Engineer: The target is an Agenet domain-containing protein from Pentapetalae, and the binder is a 64-residue minibinder.
Target sequence: MAFKLNDLVEICKKEERFSGVYYTAILLAAVGRKRYLVRYENRFNEDGSRFLTEAVDSDEIRPSPPQPSGYNFAVAERVEAFVDFAWRVGTVIRKVDPNYYVKLDCNGKEHHCPFFKVRRHLEWQNGTWLSPATGSESSQENRSERGDQPEDPGN
Starting binder sequence: MAARDYSLEELEDIFFILFEAAEEDPDVDLEEIAEQLGFTGSSLRYFWSLARRFYREYRRRKRQ

This is the structural model for those sequences.
């Protein structure tokens, strides 16, 4: 089993309205070879009486992403913002130190996000974390950075 | 997790999920899942008593 029981995992349902939307859940069990039983930490069942427990497909689940190594996101950087109980993919459109305005993919709306509610956007593919927005490919002319180069925060 | 970490209402939802999954996937093994959920030793007997109770209700709702 690729995940440990009782670990925190993230769920991105296949339905179009959940594209780029990651809910945190606890892994309860593997159900056959294709599904996992999870309990959400922040998504309620229909009557609101308890957190939802459901089976999800193996391509809807990922581990919790690694902790980000920094909090200094650039304008135009692809991030995930915690809004309405989920991490939602979006783009930084403006910085007002130390916080961000993020335009969310899921609704096209701009949200003012405290710095601790913004994290790096990572994708989980074939057992590996990928940073689609990173310049690791070093398109060297693309070393983006206005504002994030040496602002020495006063040492 | 242990058996006491689940309310009866959550267990009913879980069993309906498991019964439906077992109809679709021959690799579903309820004893293995019981262990993963934390039903071991004496609590496994409780798990199966609930399974019998909820299976009657599951079949009644699926009747056609």
């Amino acid at each position: 089993m690729a995940f440990k029981l009782n670990d925190l995992v993230e769920i991105c349902k296949k339905e179009e309205r959940f594209s780029g939307v990651y809910y945190t859940a606890i892994l309860l069990a593997a159900v056959g070879r294709k599904r996992y039983l999870v309990r959400y930490e922040n998504r309620f069942n229909e009557d609101g009486s308890r957190f939802l427990t459901e089976a999800v497909d193996s391509d809807e689940i990922r581990p919790s992403p690694p902790q980000p190594s920094g909090y200094n996101f650039a304008v135009a950087e692809r991030v995930e913002a915690f809004v309405d109980f989920a991490w939602r993919v979006g783009t930084v459109i403006r910085k007002v130190d130390p916080n961000y305005y993020v335009k969310l993919d899921c609704n096209g709306k701009e949200h003012h996000c405290p710095f601790f509610k913004v994290r790096r956007h990572l994708e989980w593919q074939n057992g590996t974390w990928l940073s689609p927005a990173t310049g690791s490919e070093s398109s060297q002319e693309n070393r983006s950075e206005r504002g994030d180069q040496p602002e020495d925060p006063g040492n | 997790m242990a058996a006491r970490d689940y309310s009866l209402e959550e267990l009913e939802d879980i069993f309906f999920i498991l019964f439906e999954a077992a109809e679709e996937d021959p690799d579903v093994d309820l004893e293995e899942i019981a262990e993963q959920l934390g039903f071991t030793g004496s609590s496994l007997r409780y798990f199966w008593s609930l399974a019998r109770r909820f299976y009657r209700e599951y079949r009644r709702r699926k009747r056609q």
All the effects discussed here were worked out by computation, from modelled structures and interface scores, and none was measured in an experiment.

Engineer: The first mutant is E10R plus I17F, both in the binder's helix 1. How does it fare?

Analyst: It underperforms the parent sequence in silico by a wide margin, so the parent stays as it is. In the parent, binder Glu10 forms a salt bridge with target Arg39 and a hydrogen bond to target Thr53, while binder Ile17 sits against target Leu37 and Glu54. The model finds no trustworthy placement for the mutant, so there are no new contacts to read. One likely factor is charge: arginine at 10 swaps an attraction to Arg39 for a repulsion. The larger Phe17 may also contribute, and the pair can't be separated.

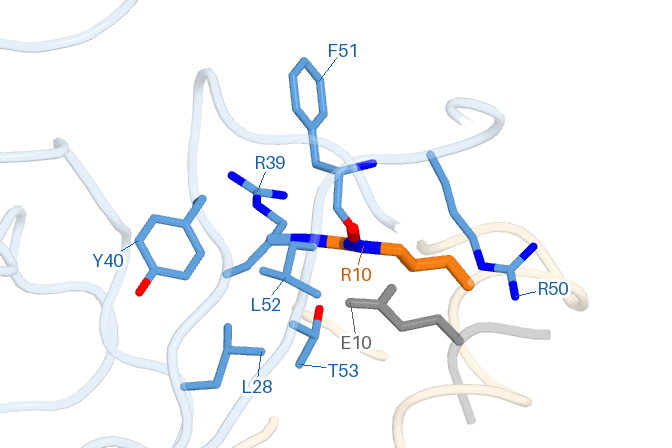
Close-up of E10R, with the old side chain in gray, the new one orange and target residues including Arg39, Arg50 and Thr53 in blue. Dashes in these pictures mark polar contacts in a single prediction; the text follows the consensus of the predictions, so the two can differ.

Engineer: What about E10M plus A22R, again both in helix 1?

Analyst: This mutant ranks better than the parent sequence, and both mutations are carried forward. Met10 gives up the salt bridge to target Arg39 and the hydrogen bond to Thr53, and lies against Arg39 instead. Residue 22 has no steady target contact before or after. Nearby, binder Glu9 trades a backbone hydrogen bond to target Arg50 for side-chain packing on it, and Ile17 adds contact with Thr53. Methionine's flexible, nonpolar chain may suit the long aliphatic part of Arg39, though the lost polar contacts make the gain hard to explain fully.

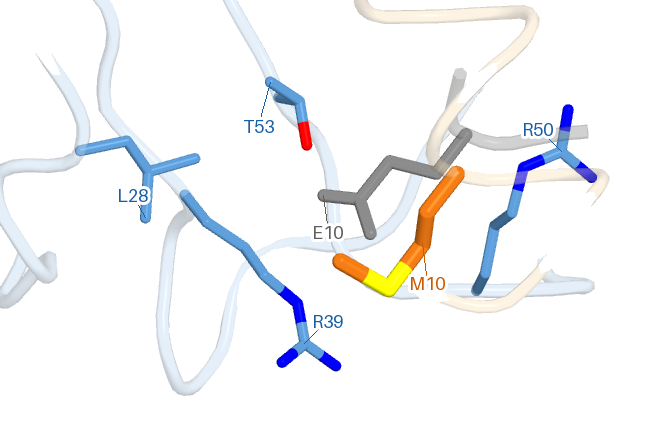
Close-up of E10M with target residues Leu28, Arg39, Arg50 and Thr53.

Engineer: Next is I17W plus E24K. Residue 24 lies near the end of helix 1.

Analyst: The predicted effect is strongly negative, and the parent sequence is kept. Before the change, binder Ile17 touches target Leu37, Thr53 and Glu54, and binder Glu24 holds a salt bridge with target Arg35. Afterwards the model offers no reliable pose. Lysine at 24 replaces an opposite charge with a like one beside Arg35, a plausible source of trouble, and tryptophan is much bulkier than isoleucine. Which matters more is unknown.

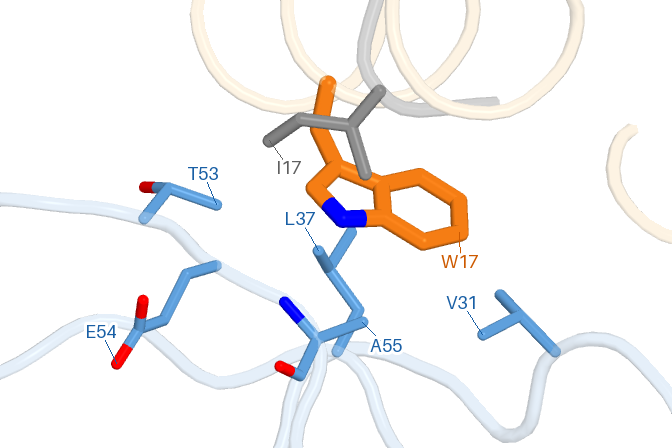
Close-up of I17W with target residues Val31, Leu37, Thr53, Glu54 and Ala55.

Engineer: And E9A plus I17M, both in helix 1?

Analyst: The modelled interaction gets much weaker, so neither mutation is kept. Binder Glu9 lies along target Arg50, but the short Ala9 hardly reaches it. Met17 keeps its contact with target Thr53 and Glu54 yet loses Leu37. The likely cost is less side-chain contact at both positions, although these modest changes don't obviously account for so large a drop.

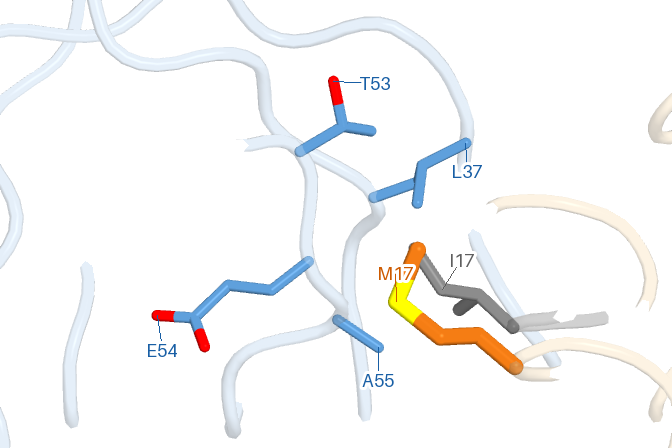
Close-up of I17M with target residues Leu37, Thr53, Glu54 and Ala55.

Engineer: Consider Y6V plus M10R. Residue 6 is in the loop before helix 1.

Analyst: That one comes out far behind in the prediction, and the parent sequence stands. Binder Tyr6 packs against target Leu28; the smaller Val6 has no steady contact. Arg10 still lies against target Arg39, as Met10 does, but now brings a like charge close to it. Repulsion there and the lost tyrosine contact are both reasonable suspects, with no way to divide the blame.

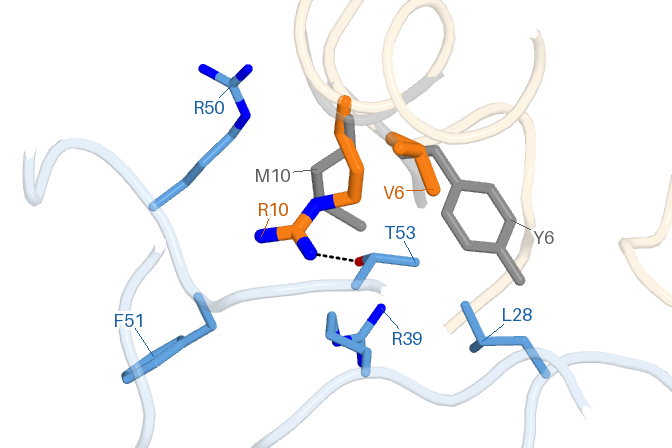
Close-up of M10R and Y6V with target residues including Leu28, Arg39, Arg50 and Thr53.

Engineer: How does E9D plus A21E do, both in helix 1?

Analyst: It outperforms the parent sequence in silico, and both mutations are carried forward. Asp9 keeps the contact with target Arg50 that Glu9 has. Residue 21 changes more: alanine only grazes target Val31 and Arg35, whereas Glu21 rests on Val31 and Ala55 and forms a salt bridge with Arg35. Binder Glu24 loses its own bridge to Arg35, so the acidic partner moves rather than being added. The extra contact around Glu21 may explain the gain, but E9D is not tested separately.

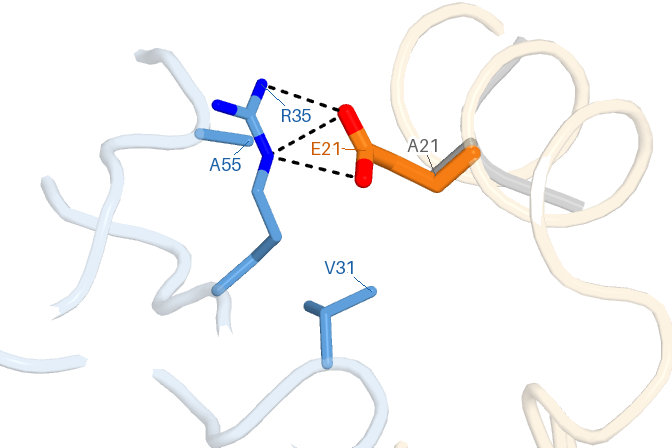
Close-up of A21E with target residues Val31, Arg35 and Ala55.

Engineer: Now R4K plus Q36N. Residue 4 is in the N-terminal loop and 36 is in helix 2.

Analyst: This mutant ranks worse, and the parent sequence is retained. Residue 4 has no steady target contact in either version. Binder Gln36 packs against target Leu5 and Ala29, and its side chain hydrogen-bonds to the backbone of target Ala30. Asn36 keeps the packing but not the hydrogen bond, probably because its side chain is shorter. New contacts elsewhere, from binder Met10 to target Arg39 and from the Asp25 side chain to the backbone of Arg33, don't offset the loss.

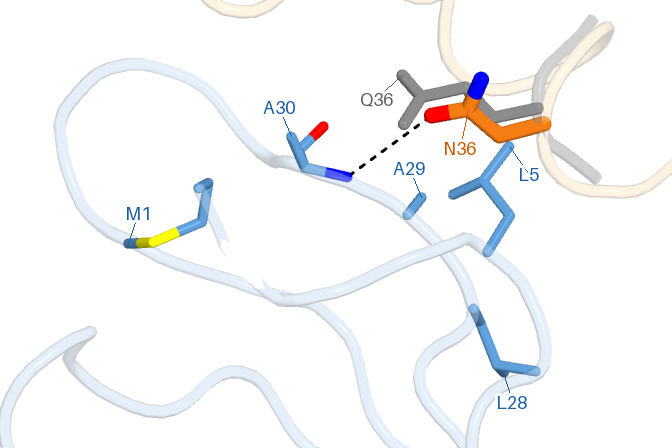
Close-up of Q36N with target residues Met1, Leu5, Leu28, Ala29 and Ala30.

Engineer: What follows from R4S plus M10W?

Analyst: The mutant comes out ahead in the prediction, and both mutations join the parent sequence. Position 4 again has no steady contact. In the current parent, binder Met10 only brushes target Arg39 and Arg50. Trp10 packs on Leu28 and Arg39 and hydrogen-bonds to Thr53. A large aromatic side chain that can also hydrogen-bond seems to suit this mixed patch, and it is the likelier source of the gain, though R4S is not isolated.

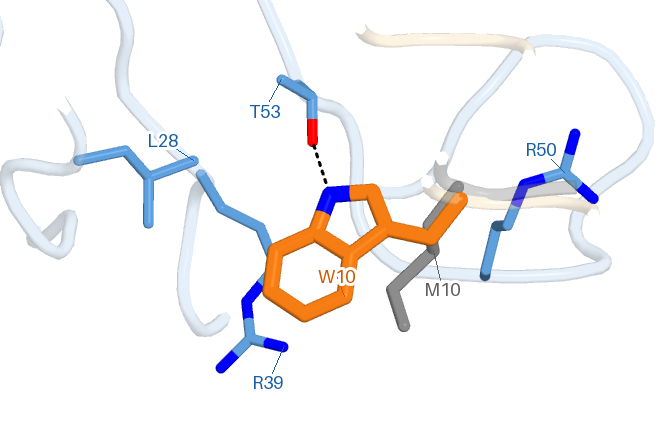
Close-up of M10W with target residues Leu28, Arg39, Arg50 and Thr53.

Engineer: Then W10M plus I17V, with methionine back at position 10?

Analyst: The predicted effect is negative, so Trp10 and Ile17 stay. Met10 keeps contact with target Arg39 but loses Leu28 and the hydrogen bond to Thr53. Val17 still touches target Leu37, and exchanges Thr53 for Glu54 and Ala55. The smaller surface of Met10 is a plausible cause, but this mutant alone can't rule out a cost from I17V.

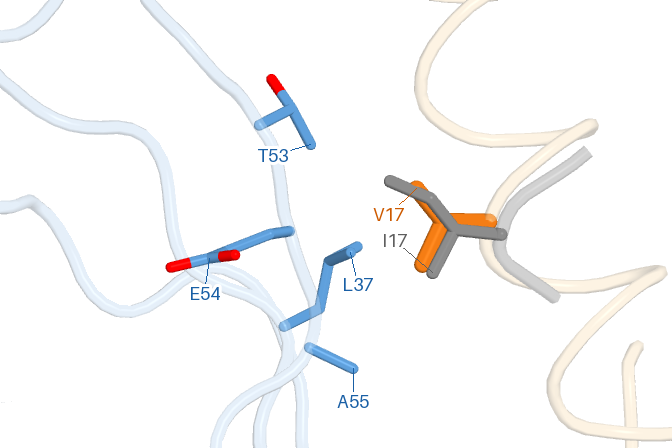
Close-up of I17V with target residues Leu37, Thr53, Glu54 and Ala55.

Engineer: How about D13E plus L18I, both in helix 1?

Analyst: It ranks below the parent sequence, which is unchanged. Glu13 preserves the salt bridge that binder Asp13 makes with target Arg50. Ile18, however, loses the steady contact that Leu18 has with target Val31, and binder Trp10, Glu21 and Asp27 each lose some packing too. Isoleucine's different branching may fit less well at 18, though D13E could still play a part.

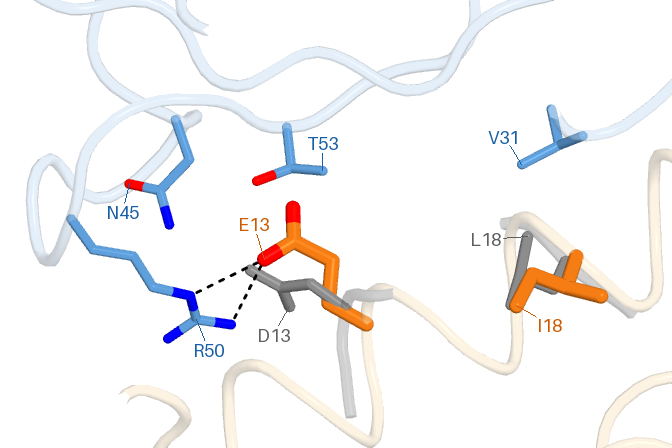
Close-up of D13E and L18I with target residues Val31, Asn45, Arg50 and Thr53.

Engineer: And I17L plus L18F, neighbours in the same helix?

Analyst: The modelled interaction gets much weaker, and the parent sequence is kept. Leu17 holds target Leu37 and Thr53 and adds Glu54, while Phe18 hardly meets target Val31. The whole binder shifts in the model, and Trp10 loses its hydrogen bond to Thr53. The bulkier Phe18 may force that shift, but the two mutations occur together.

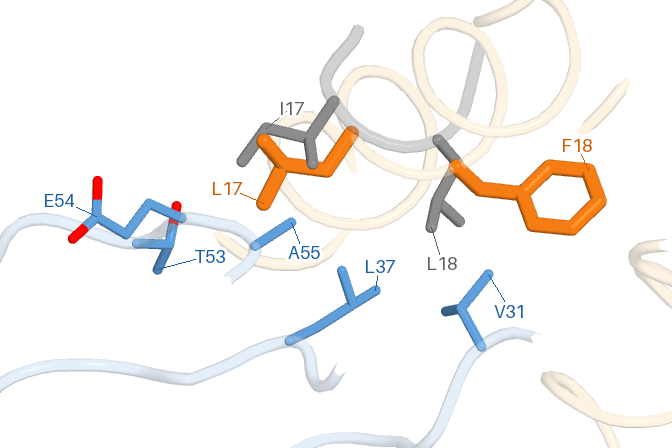
Close-up of I17L and L18F with target residues Val31, Leu37, Thr53, Glu54 and Ala55.

Engineer: I17V comes up again, now with E31G in helix 2.

Analyst: This mutant is about level with the parent sequence, which stays in place. Val17 shows the same contacts as before, to target Leu37, Glu54 and Ala55, and residue 31 has no steady contact in either form. Binder Asp27 loses its packing on target Arg33 but keeps its salt bridge. Valine is also a compact, nonpolar side chain, which may be why it is tolerated. The result also suggests that W10M carries most of the cost in the earlier pair.

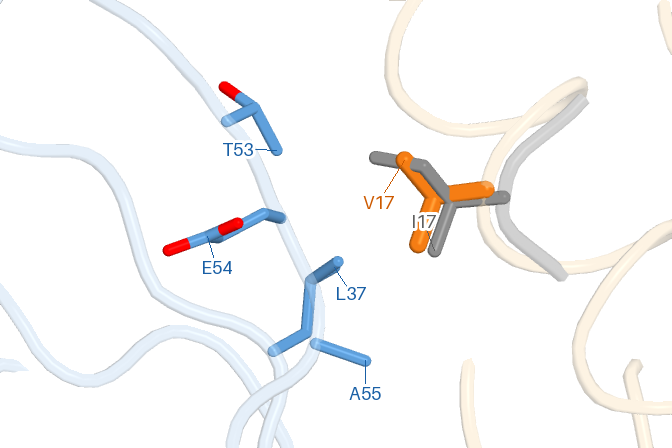
Close-up of I17V, here from the mutant with E31G, with target residues Leu37, Thr53, Glu54 and Ala55.

Engineer: What does M1R plus I17K do, at the first residue and in helix 1?

Analyst: It falls far behind in silico, and neither mutation is kept. Binder Met1 makes a backbone hydrogen bond to target Asn6, which Arg1 loses. Lys17 touches target Thr53 and Glu54 but no longer Leu37; a charged chain is probably a poor match for that nonpolar residue. Binder Asp27 also loses its salt bridge with target Arg33, and Val28 its contact with Val31, so the damage is spread out.

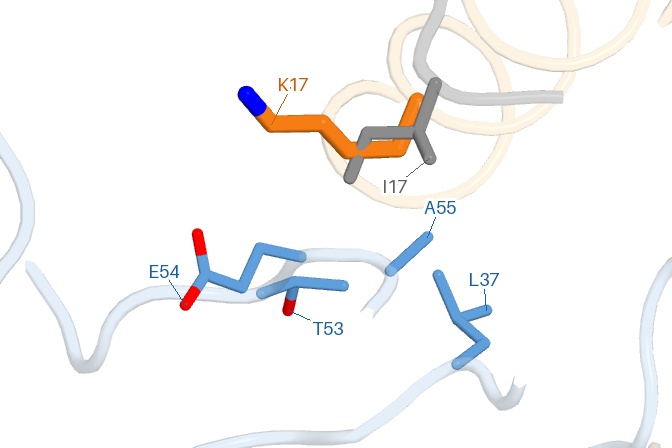
Close-up of I17K with target residues Leu37, Thr53, Glu54 and Ala55.

Engineer: And M1F plus I33V, the second in helix 2?

Analyst: The prediction puts it roughly on par with the parent sequence, which is retained. Phe1 gives up the backbone hydrogen bond to target Asn6 but packs on Asn6, Ile26 and Leu28. Val33 keeps the contact binder Ile33 has with target Val31, as a similar nonpolar side chain might. Binder Asp27, though, loses both its packing and its salt bridge with target Arg33, which may cancel the gain at Phe1.

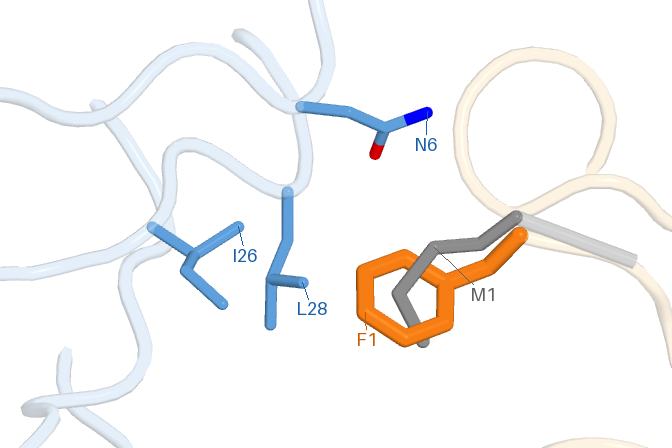
Close-up of M1F with target residues Asn6, Ile26 and Leu28.

Engineer: Next, D9Y plus D25Y, in helix 1 and the loop after it.

Analyst: There is no clear change in rank, so the parent sequence remains. Asp9 only grazes target Arg50, while Tyr9 packs on it. Asp25 slightly touches target Gly32 and Arg33, while Tyr25 moves to Arg35. The binder's Asp27 side chain also gains a hydrogen bond to the backbone of Arg33. The contacts don't explain why these additions bring no predicted benefit.

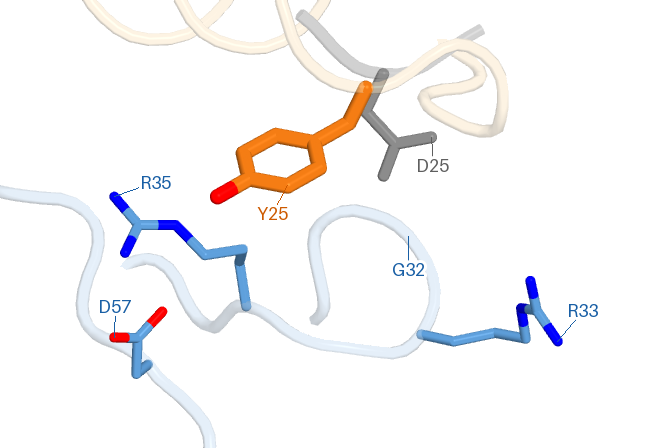
Close-up of D25Y with target residues Gly32, Arg33, Arg35 and Asp57.

Engineer: What about L18P plus L37V, one in each helix?

Analyst: The mutant ranks far worse, and the parent sequence stands. Binder Leu18 packs on target Val31 and Leu37 on target Leu28, but the model gives no dependable pose once both change. Proline tends to disrupt a helix, so L18P is a strong suspect. L37V is not isolated.

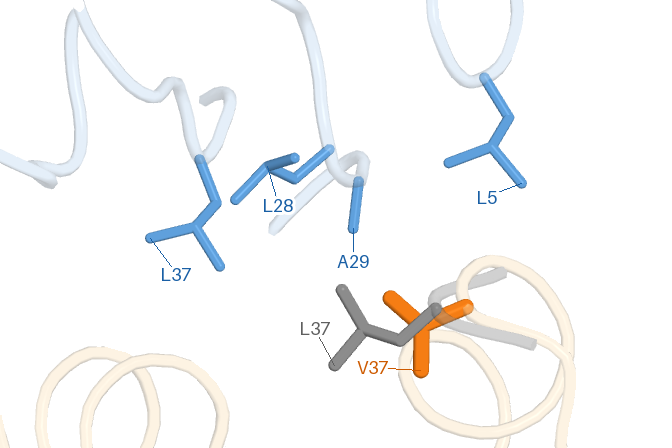
Close-up of L37V with target residues Leu5, Leu28, Ala29 and Leu37.

Engineer: Which design is the best overall, then?

Analyst: It is the parent sequence as it now stands, with R4S, E9D, E10W, A21E and A22R relative to the start. It ranks far better than the starting design in the prediction.
Final binder sequence: MAASDYSLDWLEDIFFILFEEREEDPDVDLEEIAEQLGFTGSSLRYFWSLARRFYREYRRRKRQ

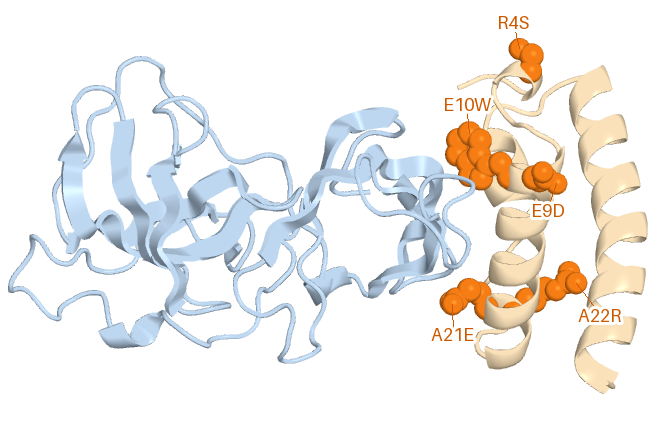
The whole final complex, with the target pale blue, the binder pale orange and the side chains that differ from the start shown as orange spheres.

Engineer: What does this target want from a binder?

Analyst: The predictions favor a nonpolar core with acidic residues around it. At 10, a large aromatic that can also hydrogen-bond looks best, reaching target Leu28, Arg39 and Thr53; both mutants with arginine there rank far worse. At 17, a compact branched side chain, isoleucine or valine, suits Leu37. Phenylalanine, tryptophan, methionine, leucine and lysine all appear there in much weaker mutants, but always with a second mutation.

Leucine at 18 is the safest choice against Val31, since isoleucine, phenylalanine and proline all coincide with losses. Position 33 accepts isoleucine or valine. Gln36 appears to earn its place through its hydrogen bond to the Ala30 backbone, and Leu37 is best left alone for now.

The target's arginines call for acids: Asp13 for Arg50, Glu21 for Arg35 and Asp27 for Arg33. Glutamate at 13 keeps its bridge, but its effect on rank is unresolved. The things to avoid are positive charge facing Arg39 or Arg35, and proline within helix 1. More contact is not a guarantee either, as the tyrosines at 9 and 25 show.